# Fitting a minibinder to a BRO-N domain-containing protein

A methionine in one of the target's helices sat where the binder's first helix and its sheet came together, with side chains from both resting against it. The target was a BRO-N domain-containing protein from Enterobacterales, possibly one domain of it, and the binder was an 82-residue minibinder. Every structure and outcome here was computed, and none was measured in a laboratory.

Target sequence: MKTVAKTELVFHETKFTTAKRNGQIWFTAADLAHALQYANMKSITNLFHQNSDEFSPGMSQVIESVTSGNYRKRVRIFSLRGAHLLAMFARTPIAKEFRQWVLDILERESSPRGLPTEAKLNSICPCCGKPSVIIESRYITRYRTEIISKCERRECPDQLFSSEISFSYYIDKADSLGMDGVIWSLSSGQRERLIRLLSTSM

Starting binder: DNMDEVFKELFDTARRILKNRVKRIEKENGVKFSYGLIGSFEEEDGILSFTFSYIISLDGEPVESGTSTTSMTRKQLLKKLQ

Modelled complex:
Amino acid sequence: MKTVAKTELVFHETKFTTAKRNGQIWFTAADLAHALQYANMKSITNLFHQNSDEFSPGMSQVIESVTSGNYRKRVRIFSLRGAHLLAMFARTPIAKEFRQWVLDILERESSPRGLPTEAKLNSICPCCGKPSVIIESRYITRYRTEIISKCERRECPDQLFSSEISFSYYIDKADSLGMDGVIWSLSSGQRERLIRLLSTSM
Amino acid sequence: DNMDEVFKELFDTARRILKNRVKRIEKENGVKFSYGLIGSFEEEDGILSFTFSYIISLDGEPVESGTSTTSMTRKQLLKKLQ
């Protein structure tokens, strides 16, 4: 039974606090101010109000958020498309990179595989650049494996191709985003905290 | 609740790993890069699944990207921590 799903996003030094709403990623004005390197969120709301006729309801909305002490606060949020459009009006040096990062997310979210929920090895057809189906694996040596793939696009002049997985060098665990690397990189305090959390919830 | 905190610590660590990698690449190449990280956590039938996906870009063009997905039980995760 699928019970819990959580998503976190980071752009440079900005960790976003609002991730998904109705299956879509949304950003707060405060987080956008940090990501676009404005001093405060009012710069973002001013940009929005100055250009509000260009935003649809699917791009920006106002929601209620509960603050400490149960005080309700109205906050403006932006979808991926809304954040991209807002960044078109920003004048900060980082805005170009932010817009392009948002476009990369939009491309990945429209993929049949979606981000970040899918991870697998892709064998890319050299003719069309699309993923192909791996159909055979040939062990050559302990340092080299040949992968045979089939491109299923009939427009490509050749359907079968060979690729190679070869040993290159050993990876420092501090440079790996795999779980072994992440666990290795935990501080002693983080490690003790995680052990406590996992032990008490069993 | 506790798994929310577990996931946040793992995500923050993955963010630190990526940030350090980007700083090394910036030093090696003498230019600034942008980067982004997406992390997700899912629990189904006692199996925890963690996914970290990243992209590193130069002047808005991706130069490196990748994804790591790992699945394990709570007991397996606890054993790796100990």
């Amino acid at each position: 039974m699928k019970t819990v799903a959580k998503t976190e996003l980071v752009f440079h030094e900005t960790k976003f606090t609002t991730a998904k709403r109705n299956g879509q990623i949304w950003f707060t004005a405060a987080d956008l101010a940090h990501a676009l390197q404005y001093a405060n969120m009012k710069s973002i709301t001013n940009l929005f109000h100055q250009n509000s006729d260009e935003f649809s309801p699917g791009m920006s909305q106002v929601i209620e958020s509960v603050t400490s002490g149960n005080y309700r606060k109205r906050v403006r949020i932006f979808s991926l498309r809304g954040a991209h459009l807002l960044a078109m009006f920003a004048r900060t040096p980082i805005a170009k990179e932010f817009r392009q990062w948002v476009l990369d997310i939009l491309e990945r979210e429209s993929s049949p595989r979606g981000l970040p929920t899918e991870a697998k090895l892709n064998s890319i057809c050299p003719c069309c650049g699309k993923p192909s189906v791996i159909i055979e694996s040939r062990y050559i040596t302990r340092y080299r494996t040949e992968i045979i793939s089939k491109c299923e696009r009939r427009e490509c002049p050749d359907q079968l191709f060979s690729s190679e997985i070869s040993f290159s060098y050993y990876i420092d665990k501090a440079d790996s985003l795999g779980m072994d690397g992440v666990i290795w990189s935990l501080s002693s305090g983080q490690r003790e905290r995680l052990i406590r959390l996992l032990s008490t919830s069993m | 609740d506790n798994m929310d905190e577990v996931f946040k610590e793992l995500f923050d660590t993955a963010r630190r790993i990526l940030k350090n990698r980007v700083k090394r690449i910036e030093k090696e190449n003498g230019v600034k890069f942008s980067y982004g990280l997406i992390g997700s956590f899912e629990e189904e039938d006692g199996i925890l699944s963690f996914t970290f996906s990243y992209i590193i870009s130069l002047d808005g063009e991706p130069v490196e990207s990748g994804t790591s997905t790992t699945s394990m039980t709570r007991k397996q995760l606890l054993k790796k921590l100990q």

The binder's first strand paired with the target's N-terminal strand, while its helices covered a largely hydrophobic surface running from target Leu177, past that methionine, Met179, to Leu198. Each trial mutated the best binder so far, the current lead, and was compared with it.

## The paired strands and their surroundings

Trial 1 changed phenylalanine 41 to glutamate and arginine 74 to lysine. Predicted affinity was essentially unaltered. Binder position 41 traded packing against target Val4 and Lys6 for a salt bridge with Lys6, while position 74 stayed peripheral. Backbone pairing with target Lys6 survived, which may explain the tolerance.

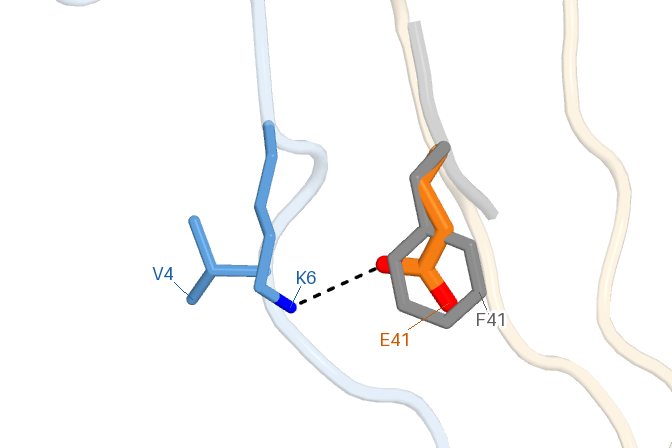
Phenylalanine 41 to glutamate, with the old side chain in gray, the new one in orange, and target Val4 and Lys6 in blue. The close-ups each come from a single predicted structure, whose polar contacts are dashed; the discussion ignores those that don't recur across predictions.

For trial 2, asparagine 2 to histidine, leucine 37 to methionine and serine 40 to phenylalanine, modelled binding was steady. Binder Met37 reached target Leu177 and binder Phe40 met target Ala5, while position 2 lost its hydrogen bond to the backbone of target Leu197. The added packing brought no net benefit.

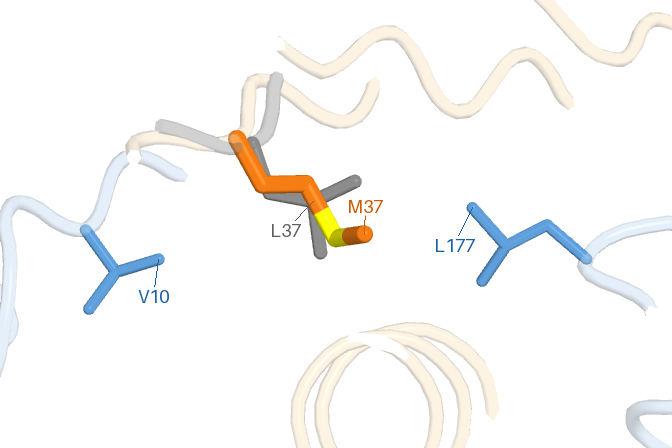
Leucine 37 to methionine, beside target Val10 and Leu177.

Trial 3 combined asparagine 2 to tryptophan, lysine 80 to tyrosine and glutamine 82 to leucine. The takeaway was that predicted binding held steady. Binder Tyr80 replaced a salt bridge to target Asp180 with a hydrogen bond, and all the new side chains found hydrophobic partners. However, binder Leu10 lost contact with target Met179 and Leu194, perhaps offsetting those gains.

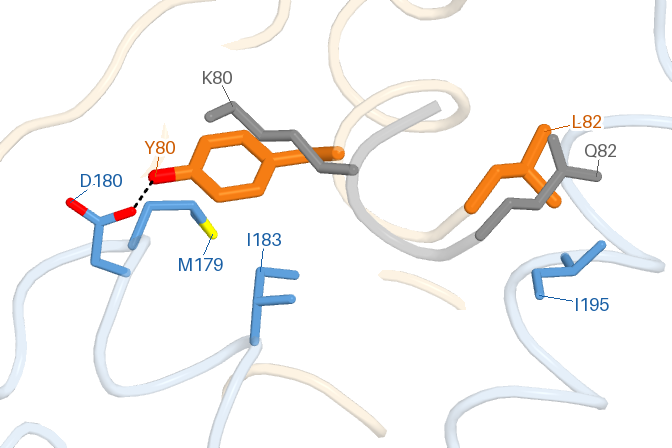
Lysine 80 to tyrosine and glutamine 82 to leucine, with target Met179, Asp180, Ile183 and Ile195.

When introduced in trial 4, arginine 15 to alanine and glutamate 43 to glycine had no appreciable effect on computed binding. Binder Ala15 scarcely reached target Val10, where the arginine had rested. Binder Gly43 kept the hydrogen bond with target Val4, since a bond between backbones needs no side chain.

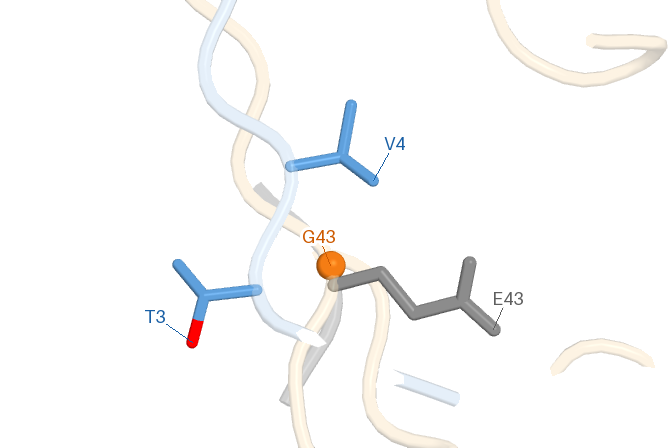
Glutamate 43 to glycine, next to target Thr3 and Val4.

With lysine 8 to glutamate, aspartate 12 to alanine and glutamate 61 to lysine in trial 5, the binder was predicted to bind about as tightly. Position 12 lost its salt bridge to target Lys15. Position 8 gained one to target Lys6 but sat near the like charge of target Glu8, and position 61 stayed off the interface. The electrostatic changes may have cancelled.

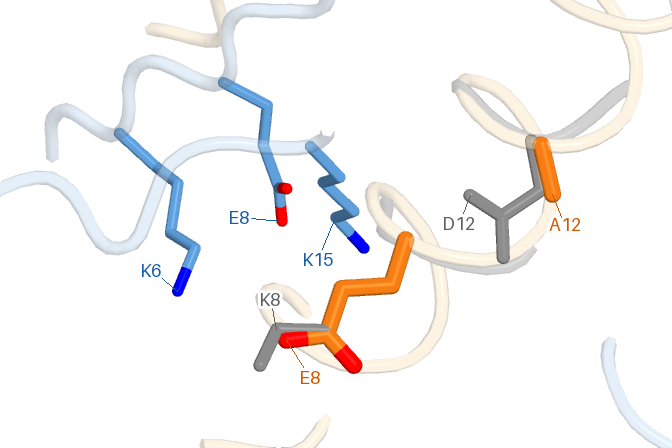
Lysine 8 to glutamate and aspartate 12 to alanine, with target Lys6, Glu8 and Lys15.

Trial 6 changed arginine 15 to tyrosine, phenylalanine 33 to tyrosine and glutamate 44 to lysine. Expected affinity stayed about the same. Binder Tyr15 preserved the packing on target Val10 and hydrogen-bonded to the backbone of target His12, but binder Tyr35 lost a similar bond. The other mutated positions only grazed the target.

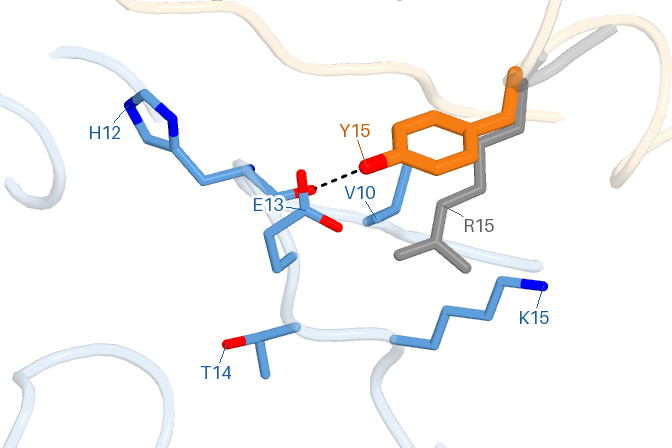
Arginine 15 to tyrosine, with target Val10 and His12 through Lys15.

## The target's loops and neighbouring charges

For trial 7, isoleucine 17 to valine and isoleucine 55 to phenylalanine, predicted binding was level with the current lead, still the starting design. The smaller binder Val17 kept target Asp175 and Leu177 but let go of Ser176, Val182 and Ser185. Binder position 55 moved from target Asp104 to Trp101, a more natural partner for a hydrophobic side chain, which may have compensated.

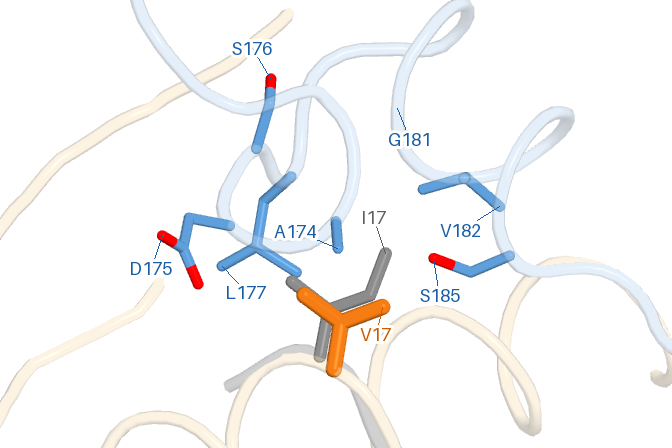
Isoleucine 17 to valine, among target residues including Asp175, Ser176, Leu177, Val182 and Ser185.

Trial 8 paired isoleucine 55 to serine with threonine 69 to valine. Here modelled binding improved, and the variant became the current lead. Binder Thr69 had only brushed target Ala119, whereas valine lay against Thr117, Glu118 and Ala119. Replacing a hydroxyl with a methyl plausibly suited the nonpolar parts of that loop. Binder Ser55 gave up the contact with target Asp104, and binder Ile38 gained one with target Arg108. Neither mutation was tested alone.

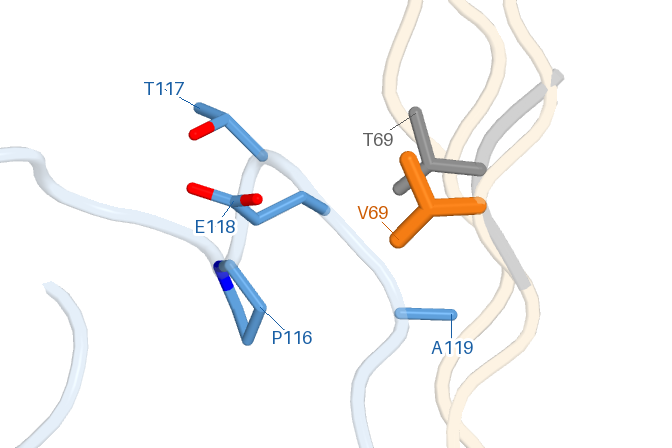
Threonine 69 to valine, beside target Pro116 through Ala119.

When introduced in trial 9, glutamate 9 to aspartate, serine 40 to glutamate and serine 49 to histidine improved predicted binding, and all were carried forward. Binder Glu40 kept its packing on target Leu115 and formed a salt bridge with Arg108, despite the target's nearby Glu109. Binder His49 reached target Thr117, where serine had made no lasting contact. The shorter binder Asp9 lost a hydrogen bond to target Gln190 but retained the salt bridge with Arg193. The sheet's new contacts seemed the likelier source of the gain.

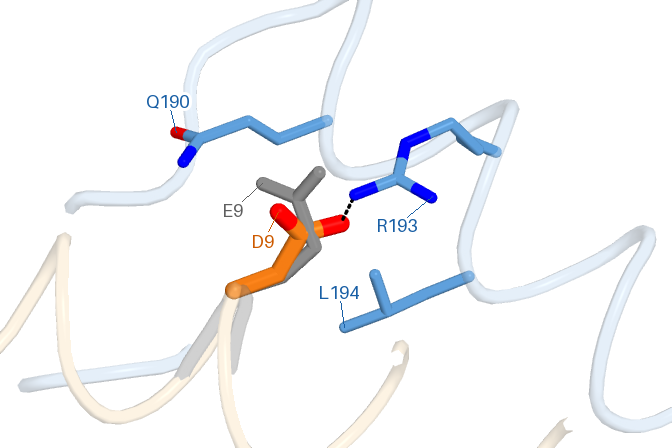
Glutamate 9 to aspartate, with target Gln190, Arg193 and Leu194.

## Along the target's N-terminal strand

With phenylalanine 11 to aspartate and leucine 58 to tyrosine in trial 10, the binder was predicted to bind far less tightly, and the current lead stood. Binder Phe11 had covered target Glu8, Leu9, Val10 and Lys15. Aspartate abandoned that patch, the binder shifted on the target, and binder Asp4 lost its salt bridge to target Lys6. Position 58 remained marginal, so the probable cause was replacing a broad ring with a small charge near an acidic target residue.

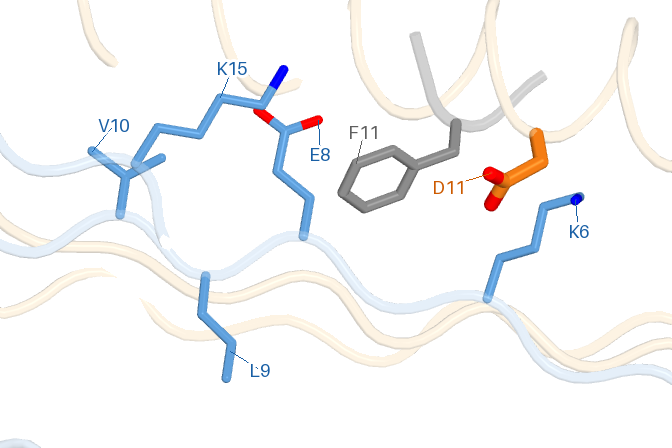
Phenylalanine 11 to aspartate, with target Lys6, Glu8, Leu9, Val10 and Lys15.

Trial 11 changed arginine 15 to lysine, phenylalanine 41 to tyrosine and serine 53 to aspartate. Predicted affinity was severely compromised, and none was kept. The local contacts did not explain this well: binder Lys15 still touched target Val10, binder Tyr41 still paired with target Lys6, and binder Asp53 turned a hydrogen bond with target Arg108 into a salt bridge. Position 15 did lose a bond to the backbone of target Glu13, and binder Asp4 and Arg16 lost polar links to target Lys6 and Gln190, respectively.

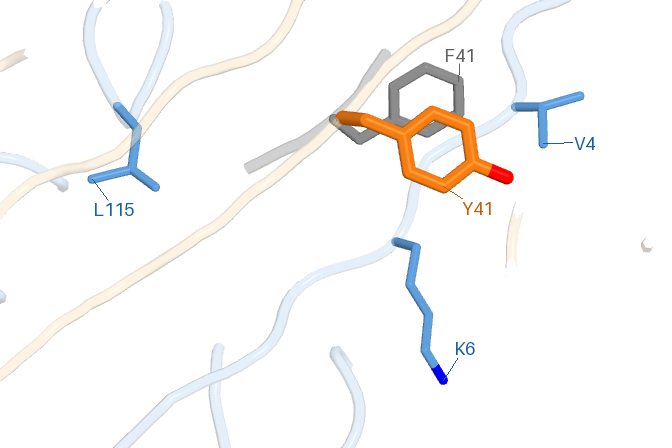
Phenylalanine 41 to tyrosine, near target Val4, Lys6 and Leu115.

For trial 12, tyrosine 35 to isoleucine, glutamate 42 to isoleucine and aspartate 45 to lysine, computed binding was much lower, so the current lead remained. Binder Ile35 kept backbone pairing with target His12 but lost the tyrosine's packing and additional hydrogen bond. Binder position 42 moved from target Thr3 and Leu115 to Ala5, and position 45 lost its faint touch on target Met1. Losing the ring, or removing negative charge near the target's lysine-bearing N-terminus, could have been responsible.

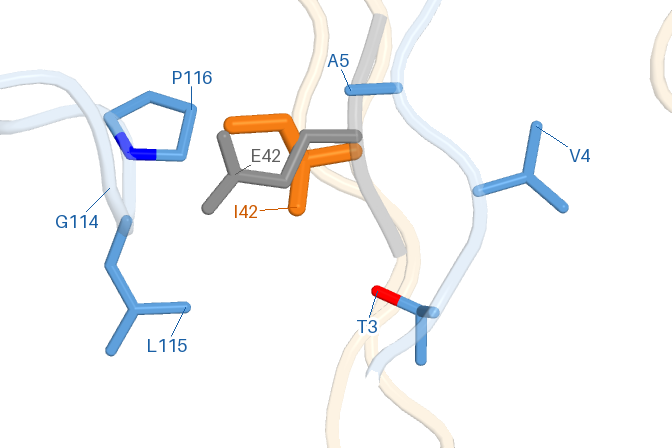
Glutamate 42 to isoleucine, with target Thr3 through Ala5 and Gly114 through Pro116.

## Around target Met179 and Arg108

Trial 13 combined valine 6 to isoleucine with threonine 70 to serine. The upshot was better predicted binding, and both entered the current lead. Binder Ile6 met the same target leucines as valine had, Leu194, Leu197 and Leu198, perhaps filling the space more fully. Binder Ser70 stayed against target Met179 and added a hydrogen bond to its backbone. Binder Arg74 also settled against target Leu198.

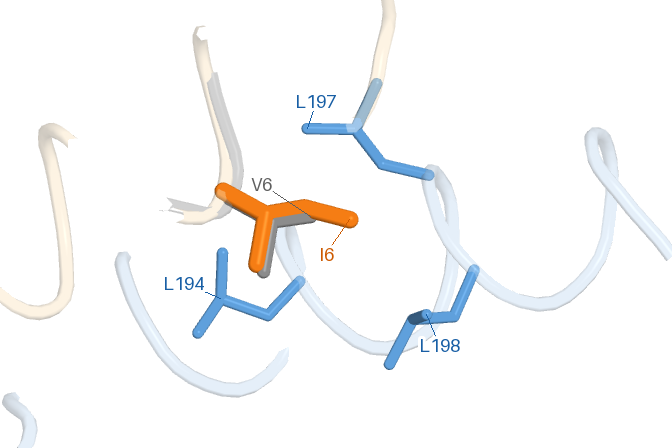
Valine 6 to isoleucine, with target Leu194, Leu197 and Leu198.

When introduced in trial 14, threonine 13 to serine, isoleucine 38 to methionine and methionine 72 to aspartate improved modelled binding, and all were kept. Binder Ser13 exchanged a hydrogen bond to target Gln190 for bonds to the backbone of Val182 and Leu186. The long, flexible binder Met38 retained target Leu9, Ile105 and Arg108 and also reached Thr7, while binder Thr51 gained a hydrogen bond to target Arg108. Binder Asp72 largely withdrew from target Met179, and binder Lys80 lost its salt bridge, so the aspartate may simply have been carried along.

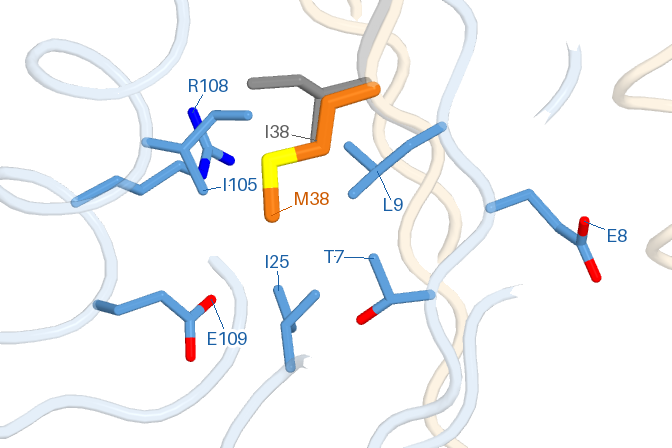
Isoleucine 38 to methionine, among target residues including Thr7, Leu9, Ile105 and Arg108.

With methionine 38 to isoleucine, valine 69 to threonine and serine 70 to threonine in trial 15, the binder was expected to bind far less tightly, and the variant was dropped. Each mutation restored a starting residue. Binder position 38 lost target Thr7 and Arg108, position 69 loosened from target Pro116 through Ala119, and position 70 lost its hydrogen bond to target Met179. This supported the value of binder Met38, Val69 and Ser70 as a group, without separating their contributions.

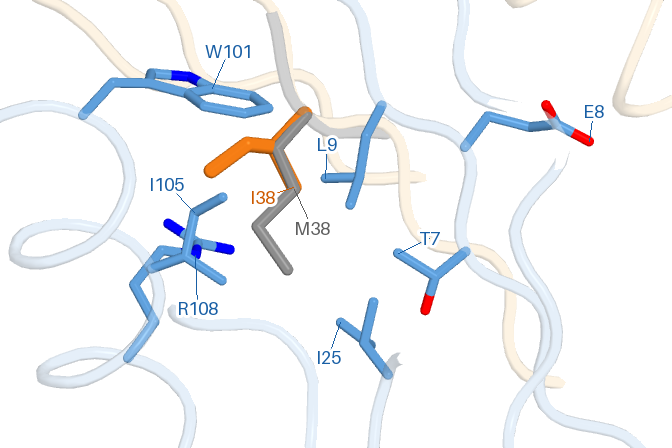
Methionine 38 to isoleucine, among target residues including Thr7, Leu9, Ile105 and Arg108.

## The whole interface

The best design came from trial 14. It was predicted to bind far better than the start, with a confidently modelled interface, and its new residues were Ile6, Asp9, Ser13, Met38, Glu40, His49, Ser55, Val69, Ser70 and Asp72.

Final binder: DNMDEIFKDLFDSARRILKNRVKRIEKENGVKFSYGLMGEFEEEDGILHFTFSYSISLDGEPVESGTSVSSDTRKQLLKKLQ

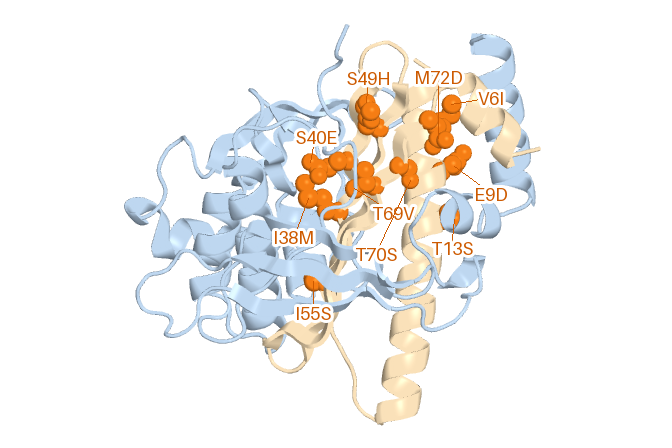
The final complex, with the target in pale blue, the binder in pale orange, and side chains that differ from the start as orange spheres.

The predictions favored a binder that paired its first strand with the target's N-terminal strand and kept aromatic rings alongside, at binder positions 11 and 35. Hydrophobic side chains at binder positions 6, 10, 77 and 81 covered the target's surface around Met179 and Leu194, with an acid at binder position 9 facing target Arg193.

Although the gains came in groups, the favored binders had a flexible hydrophobic residue at 38 and an acid at 40 beside target Arg108. They also placed histidine at 49 and a small nonpolar residue at 69 against the target's Thr117 loop, and serines at 13 and 70 within reach of target backbone.

The predictions disfavored combinations that removed either aromatic ring, reverted binder positions 38, 69 and 70 together, or joined binder Lys15, Tyr41 and Asp53. Extra bulk at the binder's ends brought no predicted gain, and a new salt bridge was no guarantee of one.